# Reading a minibinder's interface with a NadR/Ttd14 AAA domain-containing protein

The surface this minibinder covers is a patchwork of strand, loop and helix, with nonpolar side chains lying alongside charged ones. It belongs to a NadR/Ttd14 AAA domain-containing protein from Solidesulfovibrio, and the sequence shown may be just one domain. All structures and outcomes here come from computer predictions assessed at the binding interface, not from measurements.

Target sequence: MTADELQEAIWRVDGIRVVIFTDAVTPLPFNEAWSDAFPGDRTVAEYRQARLRQLTDAGIGYAILDGTFEAPSNRIVLQALRASYKQNGAFG

Starting binder, 93 residues: MSVLERMYEALEEAMEAMEATDASEKDKYYARGSLNAHMRAVANRDASKIDLQYHVVANFLNRVIRSTGSKALKEKLQRVEAAYEEWERLRRQ

Here is the predicted structure of the unmutated complex.
């Protein structure tokens, strides 16, 4: 799975913009068995730990972006982060 | 000219080159958003944001380069990279 493919899979499942900083041929330790979006009342920090920890454990850099393409506070809830994409007329 | 001024100018030139490509509107939307965020970080002299935003911009501009074959955009991204590397080197002093 390429970084581009994983980014799109995360968007499809969780509705979160994640950008992965590795080349396209590197095997990525990501479990795509998830069928439900991560709960909107959980924080960005909780999301990192629950669903993105495998990237951190593998030493793979990434960013979570809001609707203005900036890193959100780890303290906001995903509901607010997801809403930022709608405010900016986002594709995908 | 300071390294941050060169970085900002390189980002502006990369924006112009990206908009001149025949990339999809979706690819341009992401590239534009990331370039604008990087330019804001540079204008604010926010070191942690500059470091993050370079990698984001490179991701989205390389996507445009791959889909369009634009040599002009590749050249402008190389200038952004050169400015980022010089800024990072100076920061470590």
């Amino acid at each position: 799975m390429t970084a581009d493919e994983l980014q799109e899979a995360i968007w499809r499942v969780d509705g979160i913009r994640v950008v992965i900083f590795t080349d396209a041929v590197t095997p990525l330790p990501f479990n795509e068995a998830w069928s439900d979006a991560f709960p909107g009342d959980r924080t960005v920090a909780e999301y990192r730990q629950a669903r993105l920890r495998q990237l951190t454990d593998a030493g793979i850099g990434y960013a979570i972006l809001d609707g203005t393409f900036e890193a959100p506070s780890n303290r906001i809830v995903l509901q607010a982060l997801r809403a930022s994409y709608k405010q900016n007329g986002a594709f995908g | 000219m300071s390294v941050l001024e060169r970085m900002y100018e390189a980002l502006e030139e990369a924006m112009e080159a990206m908009e001149a490509t025949d990339a999809s509107e979706k690819d341009k939307y992401y590239a534009r958003g990331s370039l604008n965020a990087h330019m804001r970080a540079v204008a604010n002299r926010d070191a942690s944001k500059i470091d993050l935003q370079y990698h984001v911009v490179a991701n989205f501009l390389n996507r445009v380069i791959r889909s369009t074959g634009s040599k002009a955009l590749k050249e402008k991204l190389q200038r952004v990279e050169a400015a980022y590397e010089e800024w990072e080197r100076l920061r470590r002093q």

The binder's second and third helices face the target. Together they cover the target's strand residue V19 and loop residues F21, L65, F69 and F91, and reach its acidic D4, E8 and E70. Each mutant is made from the best design so far, called the reference, and compared with it. Replacements are always in the binder.

## 1. K26→W and F60→M

With K26→W in helix 2 and F60→M in helix 3, is the binder predicted to become less sticky toward the target? Yes, less sticky.

The binder's K26 forms a salt bridge with target E8 and rests against F91, whereas the uncharged tryptophan meets only G92. At position 60, a ring lying against target V19 and F69 gives way to a methionine that just grazes V19 and L65. Either loss could matter, and the pair cannot tell us which.

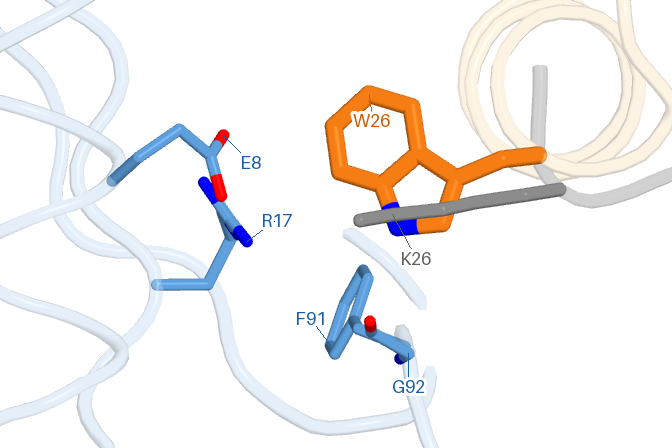
K26→W near target E8, R17, F91 and G92, with the old side chain gray, the new one orange and target residues blue. Throughout, dashed lines are the polar contacts of just the one model drawn; a bond that most other predictions lack is treated as absent in the text.

## 2. S34→H and Q53→M

Do S34→H in helix 2 and Q53→M in helix 3 undermine what the reference does well in the model? Yes, severely.

The small S34 only brushes target F69, while histidine presses against it. Methionine cannot make Q53's hydrogen bond to the F69 backbone and hardly reaches that residue. Crowding and a lost bond are both plausible causes.

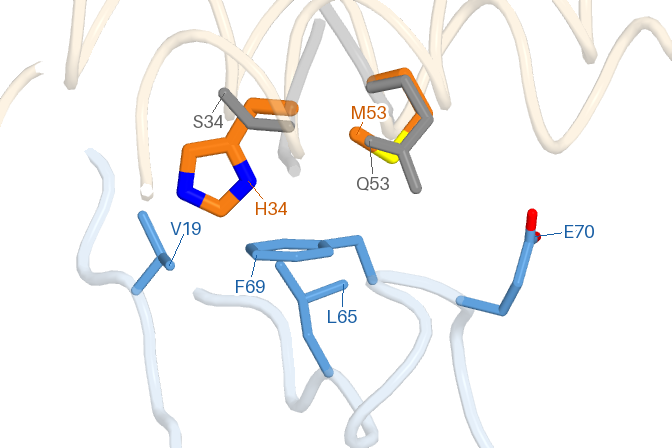
S34→H and Q53→M with target V19, L65, F69 and E70.

## 3. L52→H

Is L52→H, in helix 3, a predicted upgrade for binding? No, it is a downgrade.

Leucine lies against target F21. Histidine sits against A63 and A71 instead, and the binder's F60 picks up target L65. The two alanine side chains offer no hydrogen bonds, so a polar ring may be poorly suited to their company.

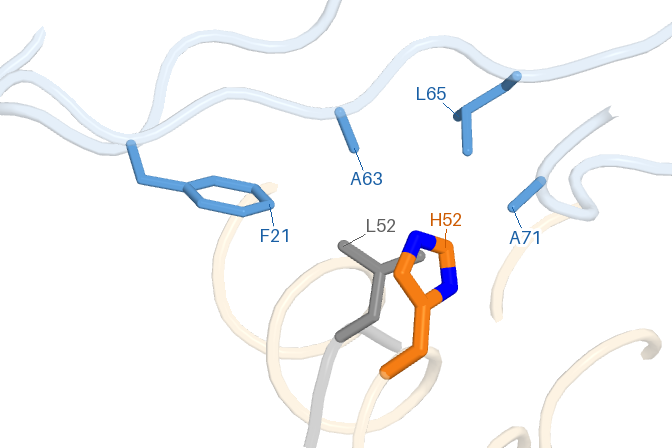
L52→H among target F21, A63, L65 and A71.

## 4. R63→Q

Would R63→Q, further along helix 3, be a gain or a loss for predicted binding? Neither one.

Arginine forms a salt bridge with D4 on a target helix, and neutral glutamine only skims D4 and Q7. The bridge seems dispensable, perhaps because the binder's R66 also pairs with D4.

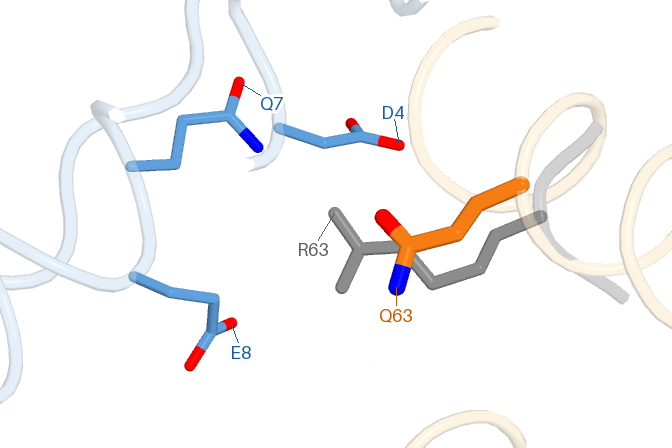
R63→Q beside target D4, Q7 and E8.

## 5. R66→Q

Does R66→Q, one helical turn later, make the modelled binder less sticky? No, it is about equally sticky.

This removes the other bridge to target D4, and glutamine finds no lasting contact. Either arginine can apparently go on its own. Surface salt bridges often contribute little, since water accommodates the separated charges well.

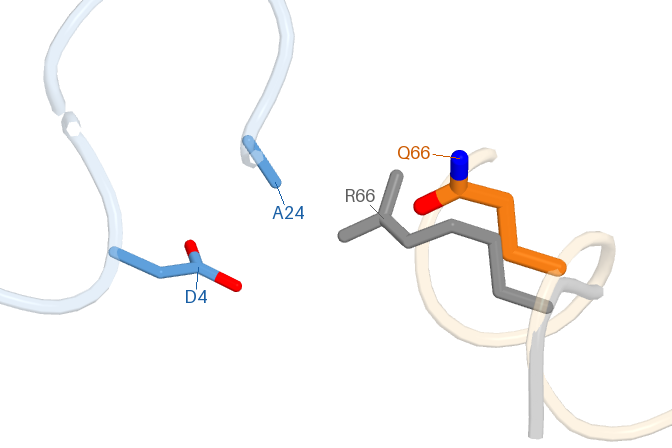
R66→Q with target D4 and A24.

## 6. L52→M

Is L52→M, in helix 3, expected to undermine the reference's hold on the target? No, it keeps pace.

Like histidine, methionine trades target F21 for A63 and A71. Since the same shift is harmless here, leaving F21 is unlikely to explain the histidine result alone. A flexible, nonpolar side chain probably suits this patch better than a rigid, polar one.

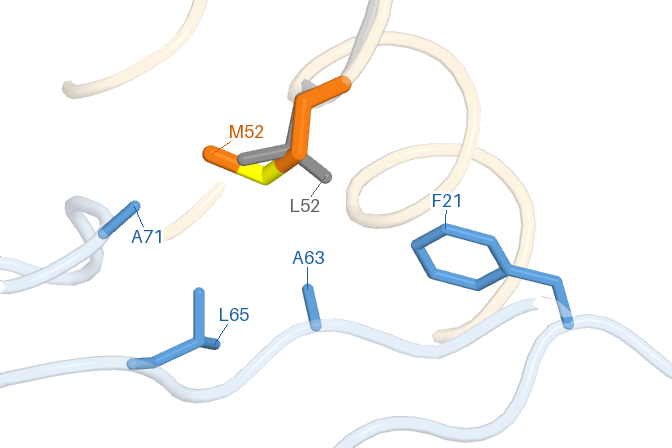
L52→M among target F21, A63, L65 and A71.

## 7. N59→R

Is N59→R, in helix 3, an upgrade in computed binding? No, it is a sideways move.

Asparagine leans on target V19. Arginine keeps that contact, reaches A24, forms a salt bridge with D4, and hydrogen-bonds to Q7 and the I20 backbone. These additions do not explain the flat result, though pinning down a long, charged side chain has costs that may offset them.

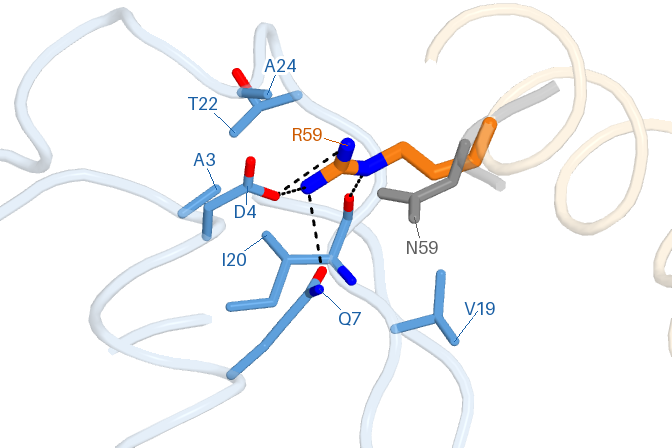
N59→R with target residues including D4, Q7, V19, I20 and A24.

## 8. F60→Y

Would F60→Y, in helix 3, be a predicted gain or loss for binding? A gain, and this mutant becomes the reference.

Tyrosine keeps the aromatic ring against target V19 and F69 and adds a hydroxyl. Elsewhere, the binder's E25 now rests on target F91. No new hydrogen bond appears for the hydroxyl, so the benefit may come from a subtle change in how the binder sits.

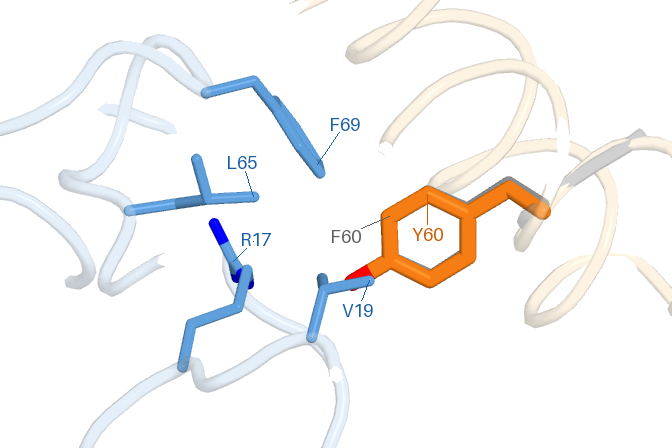
F60→Y with target R17, V19, L65 and F69.

## 9. E25→M

With E25→M in helix 2, do we expect a less sticky binder? No, it stays about as sticky.

Both side chains lie against target F91. Glutamate's carbon stem may already supply what that ring needs, leaving little for the greasier methionine to add.

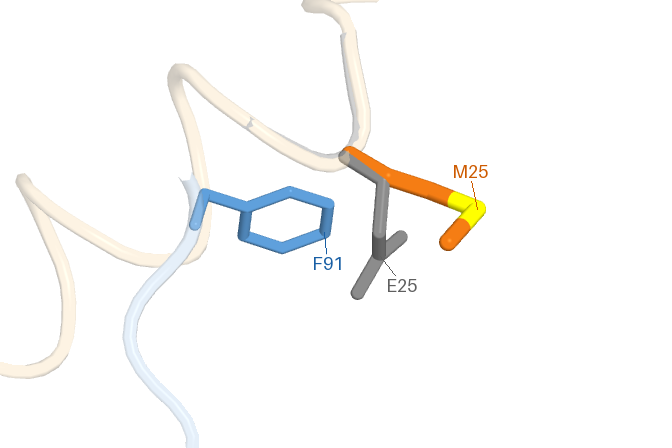
E25→M beside target F91.

## 10. K26→R

Does K26→R, in helix 2, undermine the reference's predicted binding? No, it builds on it, and R26 joins Y60 in the new reference.

Arginine keeps both the salt bridge with target E8 and the contact with F91. With the partners unchanged, the advantage may lie in geometry: its flat, charged tip can pair with a carboxylate and also lie along an aromatic ring.

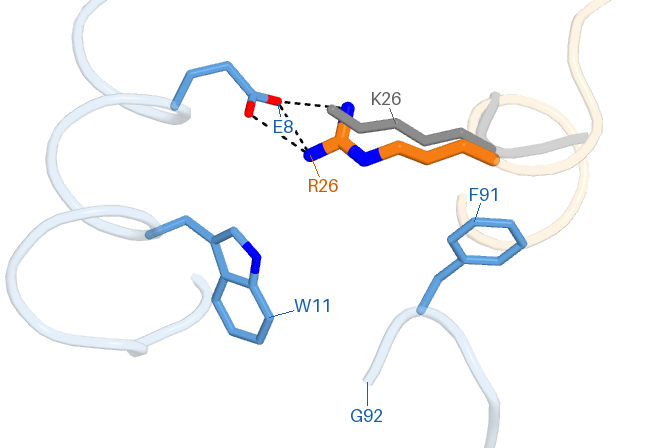
K26→R with target E8, W11, F91 and G92.

## 11. Y30→Q

Is Y30→Q, in helix 2, an upgrade for modelled binding? No, it comes out about level.

Tyrosine rests on target F69 and hydrogen-bonds to the F91 backbone. Glutamine still meets F69, but touches G92 and bonds to its backbone instead. A salt bridge that the binder's R63 makes with target E8 in the reference also disappears. Position 30 does not seem to need a ring.

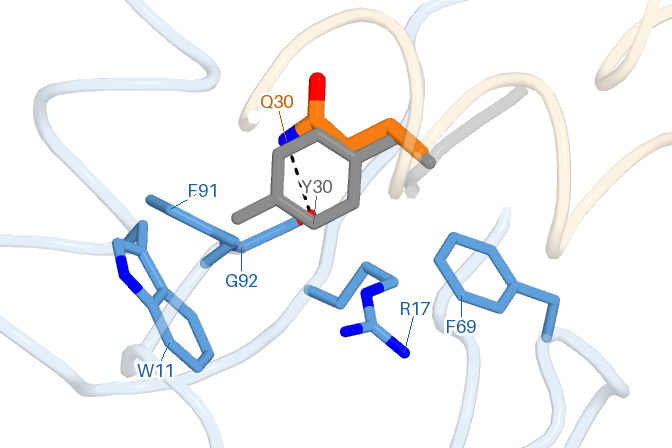
Y30→Q with target W11, R17, F69, F91 and G92.

## 12. Q53→M

Would Q53→M alone, in helix 3, be a gain or a loss in the prediction? Neither.

The hydrogen bond to the target's F69 backbone again gives way to a glancing touch, while the binder's Y29 gains contact with target A90. This tolerance points to S34→H as the likelier problem in mutant 2, although the reference has changed since then.

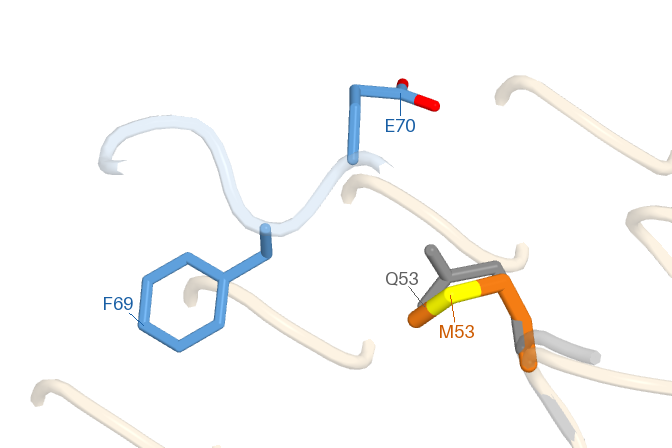
Q53→M beside target F69 and E70.

## 13. Y29→H and Y30→D

With Y29→H and Y30→D together in helix 2, is the binder predicted to be less sticky? No, it becomes stickier, and both replacements enter the reference.

Y29 lies against target F69, G89 and F91 and hydrogen-bonds to the N88 backbone. Histidine sits against N88 and F91 and bonds to the G92 backbone instead. D30 keeps touching F69 but gives up tyrosine's bond to the F91 backbone, and the bridge from binder R63 to target E8 is lost.

Smaller side chains may let the tail of the target sequence settle more comfortably. Neither replacement is tested alone, so the credit belongs to the pair.

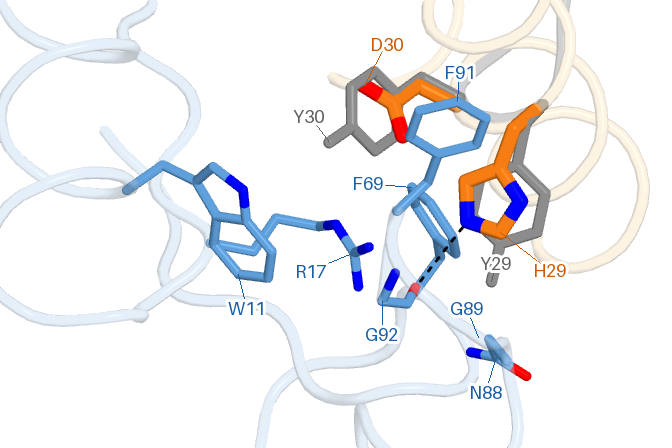
Y29→H and Y30→D with target residues including F69, N88, F91 and G92.

## 14. K49→R

Does K49→R, in helix 3, undermine the computed hold on the target? No, it holds steady.

Either residue forms a salt bridge with E70 in a target loop. Unlike position 26, this site shows no preference for arginine, possibly because it involves a charge pair with no accompanying aromatic contact.

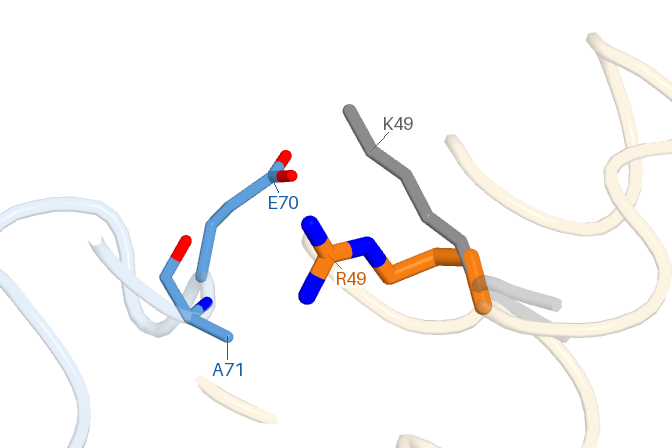
K49→R beside target E70 and A71.

## 15. S34→H and R66→S

Are S34→H in helix 2 and R66→S in helix 3 a predicted upgrade? No, they are a steep downgrade.

The reference has S34 just reaching target F69 and R66 paired with D4. The mutant cannot be placed reliably on the target, so its contacts are unknown. Losing R66's bridge was tolerated earlier, which casts suspicion on histidine again without isolating it.

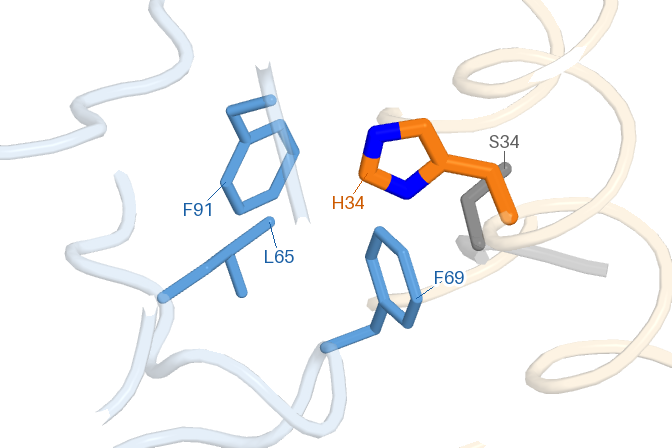
S34→H with target L65, F69 and F91.

## 16. E25→P and S34→K

Would E25→P and S34→K, both in helix 2, be a gain or a loss for expected binding? A large loss.

E25 rests on target F91 and S34 grazes F69, but the mutant has no trustworthy bound arrangement to compare. Proline can disturb a helix, and lysine brings length and charge next to an aromatic ring. Either could be responsible.

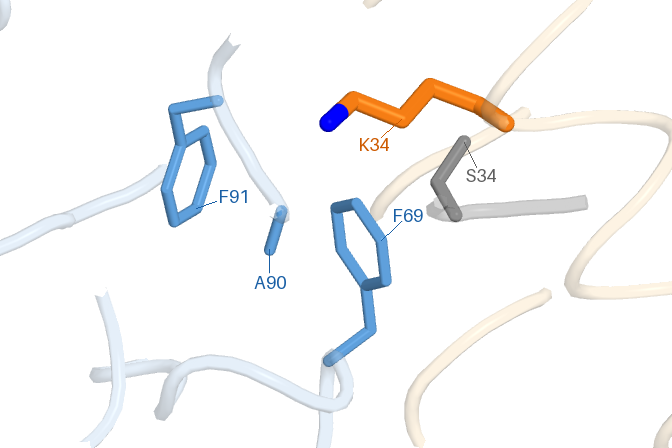
S34→K with target F69, A90 and F91.

## 17. R26→N

Does R26→N, in helix 2, leave the modelled binder less sticky? Yes, it does.

Asparagine still touches target F91, but it is short and neutral, and the salt bridge with E8 is gone. The binder's E25 also loses F91, and H29 loses its bond to the G92 backbone. A long, positive side chain here seems to steady its neighbours too, and the tryptophan in mutant 1 likewise lacked the bridge.

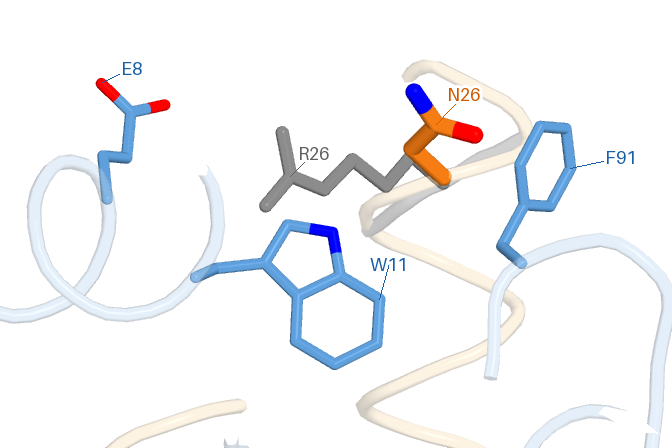
R26→N with target E8, W11 and F91.

## 18. N59→S

Is N59→S, in helix 3, predicted to undermine the reference? No, it keeps pace.

In this reference, asparagine lies against target V19 and hydrogen-bonds to Q7 and the I20 backbone. Serine makes only faint contact with V19 and I20, and the binder's H29 slips away from target N88. With both arginine and serine tolerated, the bonds at position 59 appear to add little overall.

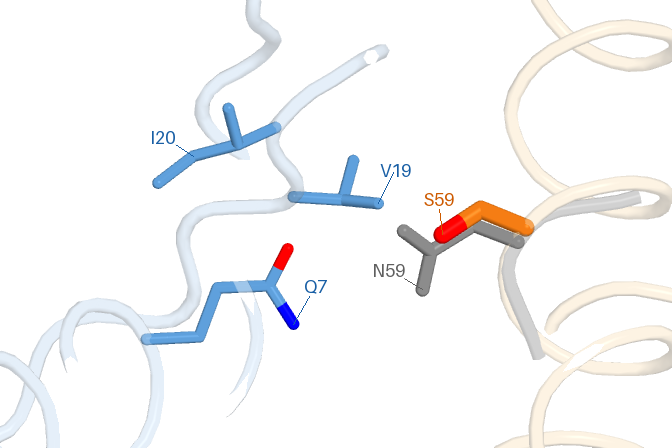
N59→S with target Q7, V19 and I20.

## 19. S34→E

Is S34→E, in helix 2, an upgrade for predicted binding? No, it is a major downgrade.

Glutamate presses against target F69, which serine only brushes. Around it, the binder's H29 gains F69 but loses N88, D30 loses F69, and R40 loses its hydrogen bond to the target's T68 backbone.

This single replacement shows that position 34 can cause a large predicted loss by itself. Every mutant carrying histidine, lysine or glutamate here fares badly, so limited room is a likelier common cause than any particular charge.

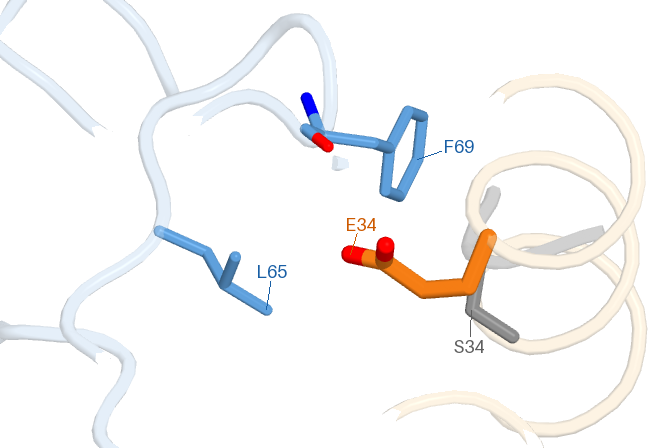
S34→E beside target L65 and F69.

## The overall best design

Mutant 13 is the best design, carrying K26→R, Y29→H, Y30→D and F60→Y. Its predicted binding is far better than the starting binder's, and its interface is modelled with confidence.

Final binder: MSVLERMYEALEEAMEAMEATDASERDKHDARGSLNAHMRAVANRDASKIDLQYHVVANYLNRVIRSTGSKALKEKLQRVEAAYEEWERLRRQ

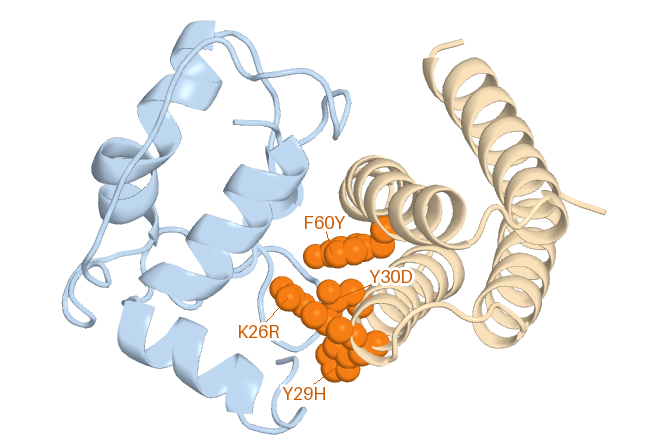
The whole final complex, with the target pale blue, the binder pale orange and the side chains that differ from the start shown as orange spheres.

## What this target wants from a binder

On helix 2, the predictions favor a long, positive side chain at position 26, preferably arginine, to reach target E8 and F91. They favor H29 and D30 as a pair, against the target's tail and F69. Position 34 does best as the small serine, with every bulkier residue tried appearing in a large loss. The binder's A37 also meets F69, and R40 engages T68 and E70, though neither is tested.

On helix 3, the predictions favor an aromatic ring at position 60, with tyrosine ahead of phenylalanine, against target V19 and F69. Position 52 suits nonpolar leucine or methionine, beside the untested H55 and V56 that cover target F21. Binder positions 49, 53, 59, 63 and 66, like 25 on helix 2, each accept at least one single replacement with little effect.

For predicted binding, the changes to avoid are bulk at position 34, loss of the positive charge at 26 and histidine at 52. Extra polar contacts are no guarantee of improvement, and the predictions favor a comfortable fit around the target's F69 and F91.